Substitutions in a minibinder against a YdhG-like protein

The target is a YdhG-like domain-containing protein from Faecalicatena contorta.

Target sequence: MWKCPRCGREFKNTNQDHYCGEINTIDEYIANQPAEVQPLLQSVRETIHAAAPDAAEKISWQMPTFWQGENIVHFAAFKKHIGLFPGGEAVGVFADRLEGYKTSKGTIQFPLEKPIDHNMIADIVRWRVEQAKGGKSTFSEPVKRERYAMPDFMAAALDKTNLWESYRARPPYQQNDYIGWITRGRQEETRQKRLVQMLEELQAGDAYMGMAYNAKGRE

Starting binder: MVRFSKEDGKYYALATAMRKNKKTGKITKSKEKELFLGDKEDAREFIKNAPDPYMILILMLADKDEDYEFFEDDLKIEFSPNFTLEDLN

Predicted starting complex, target first:
């Protein structure tokens, strides 16, 4: 057992890489970065603030974050780029302007070796603010849980294993979230592994997504 | 592997991934890294809306370890025993 001398948190392993709780503001985050990147981070922060003047600053996902009723955007310094995280809809909307940039679902990489395109950042942030005002944002969780349709492959698996009764006995949030979790697997192998895990948990009746859950007491 | 934990209303993820040394081709497991997610809403959003937790975690892991190629297929989400999905809903 090791106790961190800075934060007092206890871990099994000595010198466990952990969040020590000493970075709580964007100011503190920037001050903890290499000195040569700090002015760039400050300029990106200012660009986002100007585009979202009513947004609040906070730290989420271990990154500088702007919040206005929901998270609008995160940003962070990496060794070779600035990462912007405006959500997958924003990346899709701006795809034509993002040609030549490294992107993924919800992420954009701005190389440090190139001038930062502040106009693009500002446009993305303004678009996100307008999306959030309109109530169309999928970036933050809405008041209501997203509902997923039962896919044919999952229905077929429940038929084959005769586990429909066990599945329907689960609380509605578990039924829905199993679907969401399995279908978000990007590779077929991942989707199949998650499907198998669900079927095993339904059969045993003592877990939900790896967590203890007594389904037998509620059937 | 990604594990979530809750401590005094603060949510964290622990992540590891399989990585390949670019020079030798040897495959090893990365060191475990803890990420601060934020409050309950932040943790839920991370699981739901970020592009598969793989991409953010891969970026953070790879940024510290340029000599390695990371395999996103070996990154899984698992919850700690003291944490339930109801804490996210």
């Amino acid at each position: 057992m090791w106790k961190c001398p800075r934060c007092g948190r206890e871990f099994k392993n000595t010198n466990q890489d952990h969040y020590c709780g000493e970075i709580n503001t964007i100011d503190e985050y920037i001050a903890n970065q290499p000195a040569e990147v700090q002015p760039l981070l400050q300029s990106v922060r200012e660009t986002i603030h100007a585009a979202a003047p009513d947004a609040a600053e906070k730290i989420s996902w271990q990154m500088p974050t702007f919040w206005q009723g929901e998270n609008i955007v995160h940003f962070a310094a990496f060794k070779k780029h600035i990462g912007l995280f405006p959500g997958g809809e924003a990346v899709g909307v701006f795809a034509d302007r993002l040609e030549g940039y490294k992107t993924s679902k919800g992420t954009i990489q701005f190389p440090l070796e190139k001038p930062i395109d502040h106009n693009m950042i500002a446009d993305i942030v303004r678009w996100r603010v307008e999306q959030a005002k309109g109530g169309k944002s999928t970036f933050s969780e809405p008041v209501k849980r997203e509902r997923y349709a039962m896919p044919d492959f999952m229905a077929a698996a429940l038929d084959k294993t005769n586990l429909w009764e066990s599945y329907r006995a689960r609380p509605p949030y578990q039924q829905n979230d199993y679907i969401g979790w399995i279908t978000r697997g990007r590779q077929e192998e991942t989707r199949q592994k998650r499907l198998v895990q669900m079927l095993e948990e339904l059969q045993a009746g003592d877990a939900y997504m790896g967590m203890a859950y007594n389904a037998k007491g509620r059937e | 592997m990604v594990r979530f934990s809750k401590e005094d209303g603060k949510y964290y993820a622990l992540a590891t991934a399989m990585r390949k040394n670019k020079k030798t081709g040897k495959i090893t497991k990365s060191k475990e890294k803890e990420l601060f997610l934020g409050d309950k809403e932040d943790a839920r959003e991370f699981i739901k809306n970020a592009p598969d937790p793989y991409m953010i975690l891969i970026l953070m892991l790879a940024d510290k370890d340029e000599d390695y190629e990371f395999f996103e297929d070996d990154l899984k989400i698992e919850f700690s025993p003291n944490f339930t999905l109801e804490d996210l809903n």

Every structure and binding outcome here is a prediction from a computed model of the interface, not a measurement.

Problem: Suppose the binder carried D42E. Would its predicted binding be poorer?

Solution: Yes, far poorer. In the binder's first helix, D42 forms a salt bridge with target K58, rests against S60 and hydrogen-bonds to W61 and N71. With glutamate, no reliable complex emerges. The charge is unchanged, so the extra length probably does not fit. The starting design remains the running best.

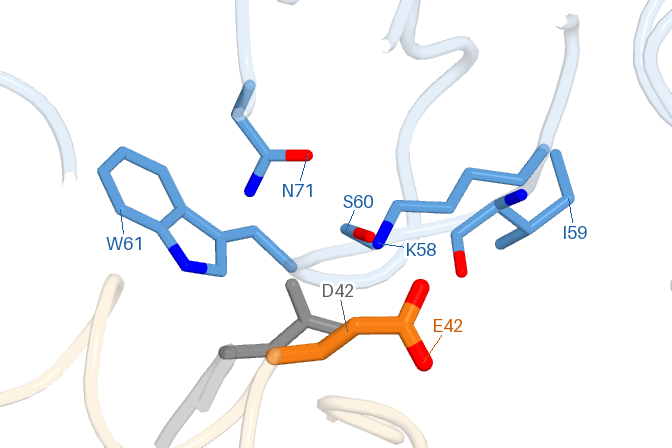
D42E laid onto the earlier pose, with the old side chain gray, the new one orange and target K58, S60, W61 and N71 blue. These views use one predicted model apiece and draw its polar contacts as dashes; the text goes by what most predictions agree on, which may be fewer bonds.

Problem: Does E72D loosen the binder's predicted hold?

Solution: Yes, greatly. The binder's loop residue E72 only grazes target R186, yet shortening it leaves no dependable pose. So faint a contact does not explain the loss. E72 stays.

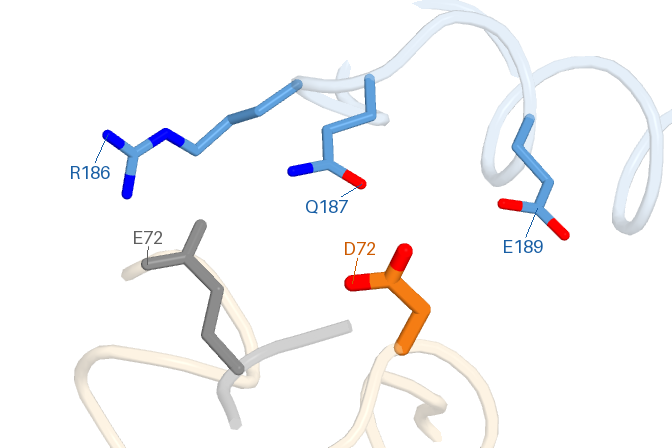
E72D laid onto the earlier pose, near target R186, Q187 and E189.

Problem: True or false: Y12L is predicted to outperform the running best.

Solution: False, it underperforms. On the binder's second strand, Y12 lies against target R9 and Y19, whereas leucine meets F11. The pose moves, and despite new contacts elsewhere, binder E7 loses its salt bridge to R9 and binder F36 leaves Y19. The broad ring seems to support this patch, and it is kept.

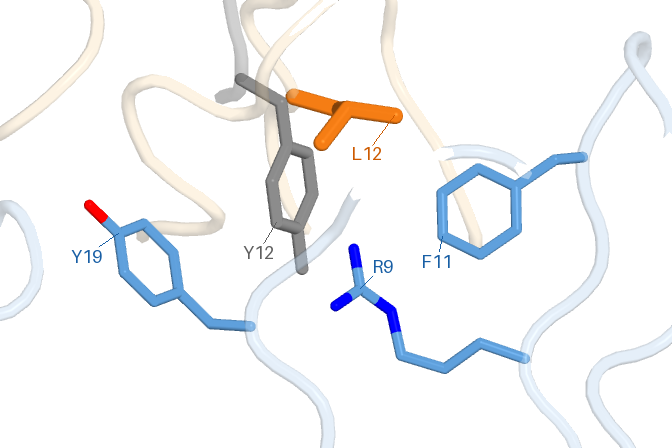
Y12L with target R9, F11 and Y19.

Problem: How does L59E compare with the running best in predicted affinity?

Solution: It comes out ahead. In the binder's second helix, L59 packs against target F78 and H81, while glutamate reaches F78, F85 and Q109. Its carbon stem can lie against rings, and its tip may suit the polar neighbors. The binder also resettles: its M60 meets target F78, and its K10 and K64 pair with target E22 and D17, though its D42 releases N71. The gain may be spread across these changes. L59E is carried forward.

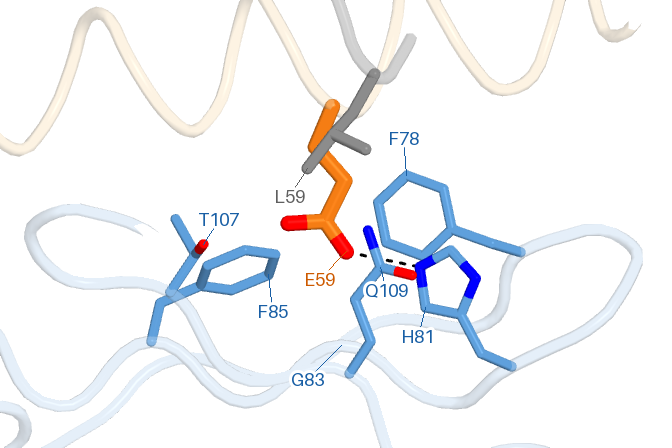
L59E with target F78, H81, F85 and Q109.

Problem: Suppose F36E were present. Would predicted binding weaken?

Solution: Yes, sharply. F36, on the binder's fourth strand, packs against target Y19 and Q62 and pairs backbones with Q62. Glutamate keeps the pairing but loses Y19. As the pose shifts, binder E34 also leaves Y19 and binder E59 leaves F85. Losing these contacts may matter more than losing the ring itself. F36 stays.

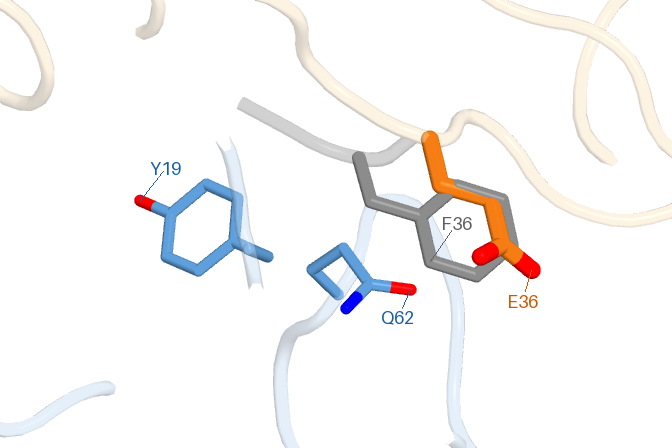
F36E with target Y19 and Q62.

Problem: Does E34K reduce the modelled grip on the target?

Solution: Yes, severely. On the same binder strand, E34 forms a salt bridge with target R9, packs against H18 and hydrogen-bonds to the Y19 backbone. Lysine merely brushes Y19, and binder E7 and Y12 lose R9 too. Repulsion from the arginine is the likely cause, and new contacts by binder P51 and D52 do not compensate. E34 is retained.

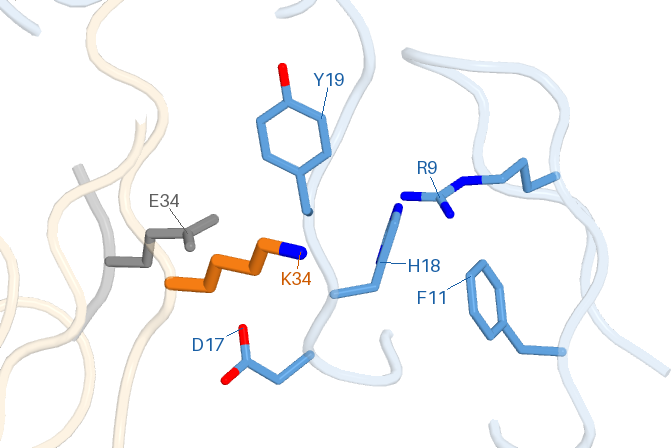
E34K with target R9, H18 and Y19.

Problem: True or false: D42N would beat the running best in predicted binding.

Solution: False, it does worse. Asparagine is about the size of aspartate but neutral. It keeps the backbone hydrogen bond to target W61 while losing the K58 salt bridge and the S60 hydrogen bond, and binder L37 no longer pairs with W61. Charge apparently matters as well as length, and D42 stays.

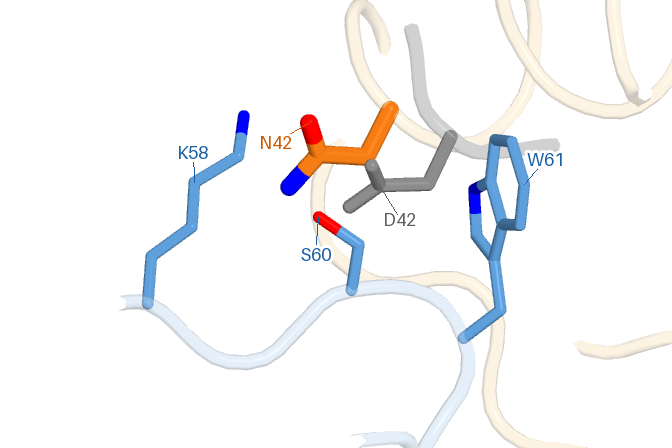
D42N with target K58, S60 and W61.

Problem: Where does F46I stand against the running best in expected affinity?

Solution: It falls far short. Both side chains, in the binder's first helix, pack against target W61. The losses appear in the second helix, where binder M60, D63 and K64 give up contacts with target F78, K79 and D17, respectively. The larger ring may help position that helix, though the local contact does not show this. F46 is kept.

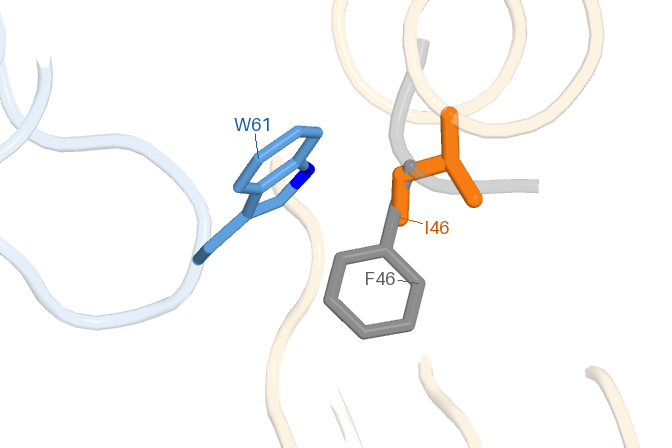
F46I with target W61.

Problem: Suppose the binder had D42L. Would it be a poorer binder in the model?

Solution: Yes, much poorer. Leucine can make neither the salt bridge to target K58 nor the hydrogen bond to S60. Binder F36 and L37 also lose their backbone pairing with target Q62 and W61, despite a new salt bridge from binder E66 to target K80. Together, the substitutions at 42 suggest a need for a short, negative side chain. Aspartate remains.

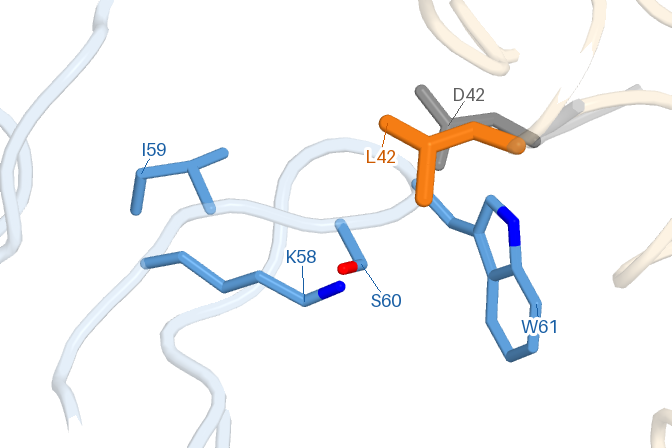
D42L with target K58, S60 and W61.

Problem: Does D52M weaken the predicted hold?

Solution: No, the hold becomes firmer. In the binder's second helix, D52 hydrogen-bonds to the backbone of target G88. Methionine instead packs against W61, F85 and G106. A flexible, nonpolar chain plausibly suits these aromatic rings better than a charge does, even though binder K10 loses its salt bridge to target E22. D52M joins L59E in the running best.

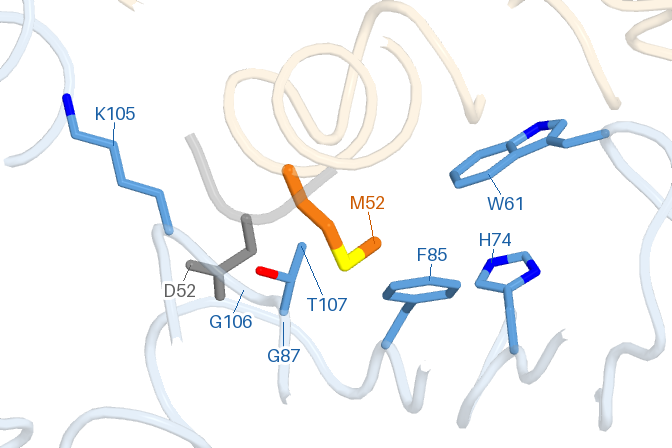
D52M with target W61, F85 and G106.

Problem: True or false: E45Q is expected to bind better than the running best.

Solution: False, the two roughly tie. In the binder's first helix, glutamate and glutamine alike make only glancing contact with target W61 and N71, so the charge seems to add little. E45 stays.

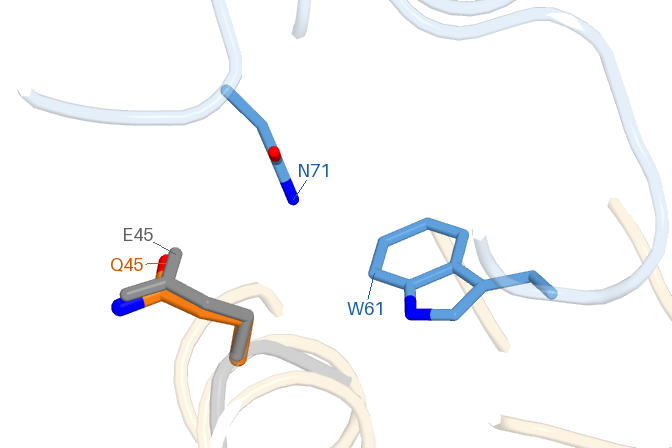
E45Q with target W61 and N71.

Problem: How does the predicted affinity of N49D compare with that of the running best?

Solution: It matches closely. N49, further along that binder helix, hardly meets target W61. Aspartate packs against it, the pose shifts and binder K10 regains target E22. These added contacts bring no clear benefit, and N49 is retained.

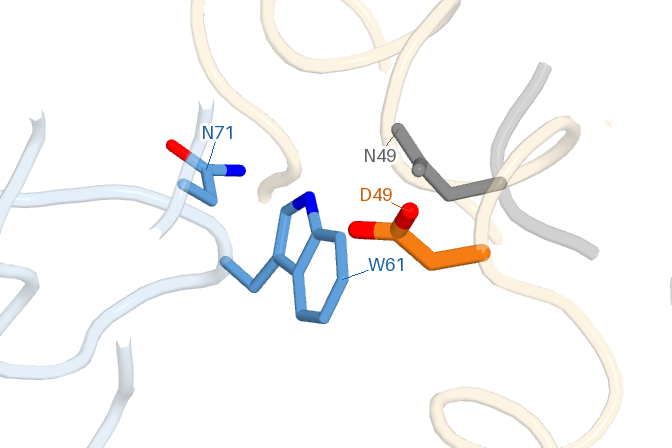
N49D with target W61 and N71.

Problem: Suppose F36E were made now, with M52 in the binder. Would predicted binding suffer?

Solution: No, it is about as good as before. This time glutamate preserves the packing against target Y19 and Q62, along with the backbone bonds to Q62. Perhaps M52 steadies the complex enough to tolerate the substitution. The ring's value evidently depends on the rest of the binder. With nothing gained, F36 stays.

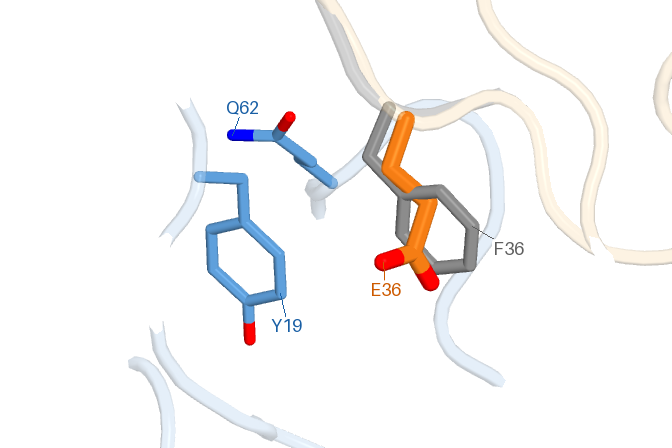
F36E with target Y19 and Q62.

Problem: Does I47L lessen the computed hold on the target?

Solution: No, it is essentially unaffected, although the pose moves. Neither side chain, in the binder's first helix, touches the target consistently, and the two are alike in size and nonpolar character. I47 is kept.

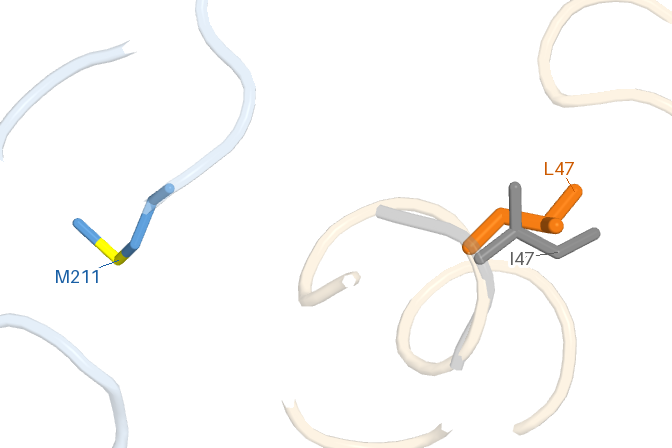
I47L with target M211.

Problem: True or false: D63V is predicted to surpass the running best.

Solution: False, it does far worse. In the binder's second helix, D63 packs against target F78 and K79 and hydrogen-bonds with K79, including its backbone. Valine, which has no polar tip, only skims F78. The pose shifts and binder E59 loses target H81 and F85, suggesting that aspartate anchors this part of the helix. D63 stays.

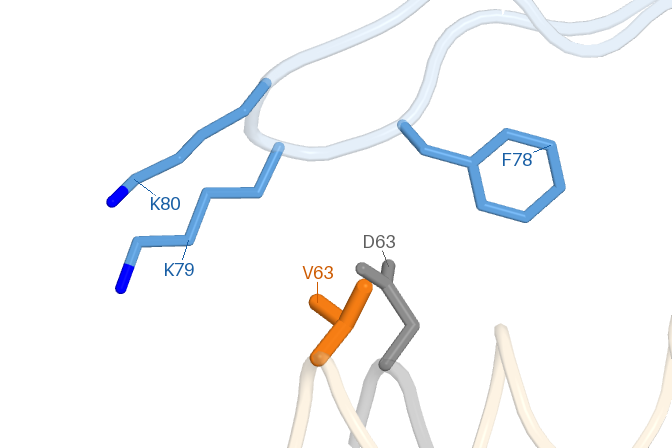
D63V with target F78, K79 and K80.

The best design overall carries L59E+D52M and is predicted to bind far better than the start, with a confidently modelled interface.

Final binder: MVRFSKEDGKYYALATAMRKNKKTGKITKSKEKELFLGDKEDAREFIKNAPMPYMILIEMLADKDEDYEFFEDDLKIEFSPNFTLEDLN

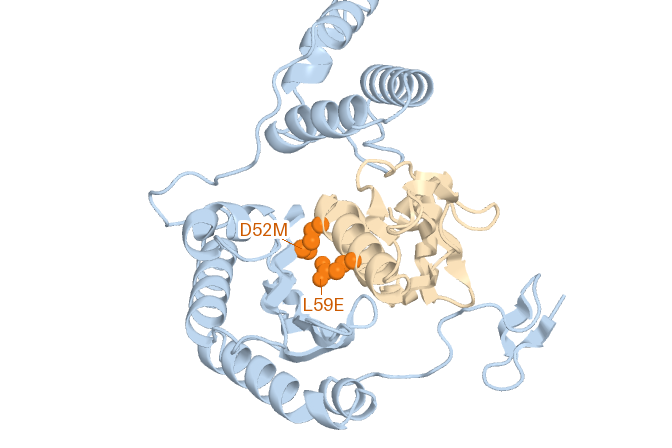
The final complex, with the target pale blue, the binder pale orange and the side chains at 52 and 59 as orange spheres.

The predictions favor a binder that surrounds target W61 and F85 with nonpolar side chains, notably M52, I56 and the ring of F46. Around this patch they favor well-placed acids on the binder: aspartate at 42 for target K58 and S60, glutamate at 34 for R9, glutamate at 59 for H81 and its neighbors, and aspartate at 63 for K79. Binder Y12 supports the R9 patch, while binder F36 and L37 pair backbones with target Q62 and W61. Phenylalanine is the safer choice at 36.

The changes to avoid in the binder are lengthening or neutralizing D42, reversing the charge at 34, making 63 nonpolar, trading the rings at 12 and 46 for smaller side chains and, for less clear reasons, shortening E72. Positions 45, 47 and 49 tolerate the conservative substitutions tried, without predicted gain.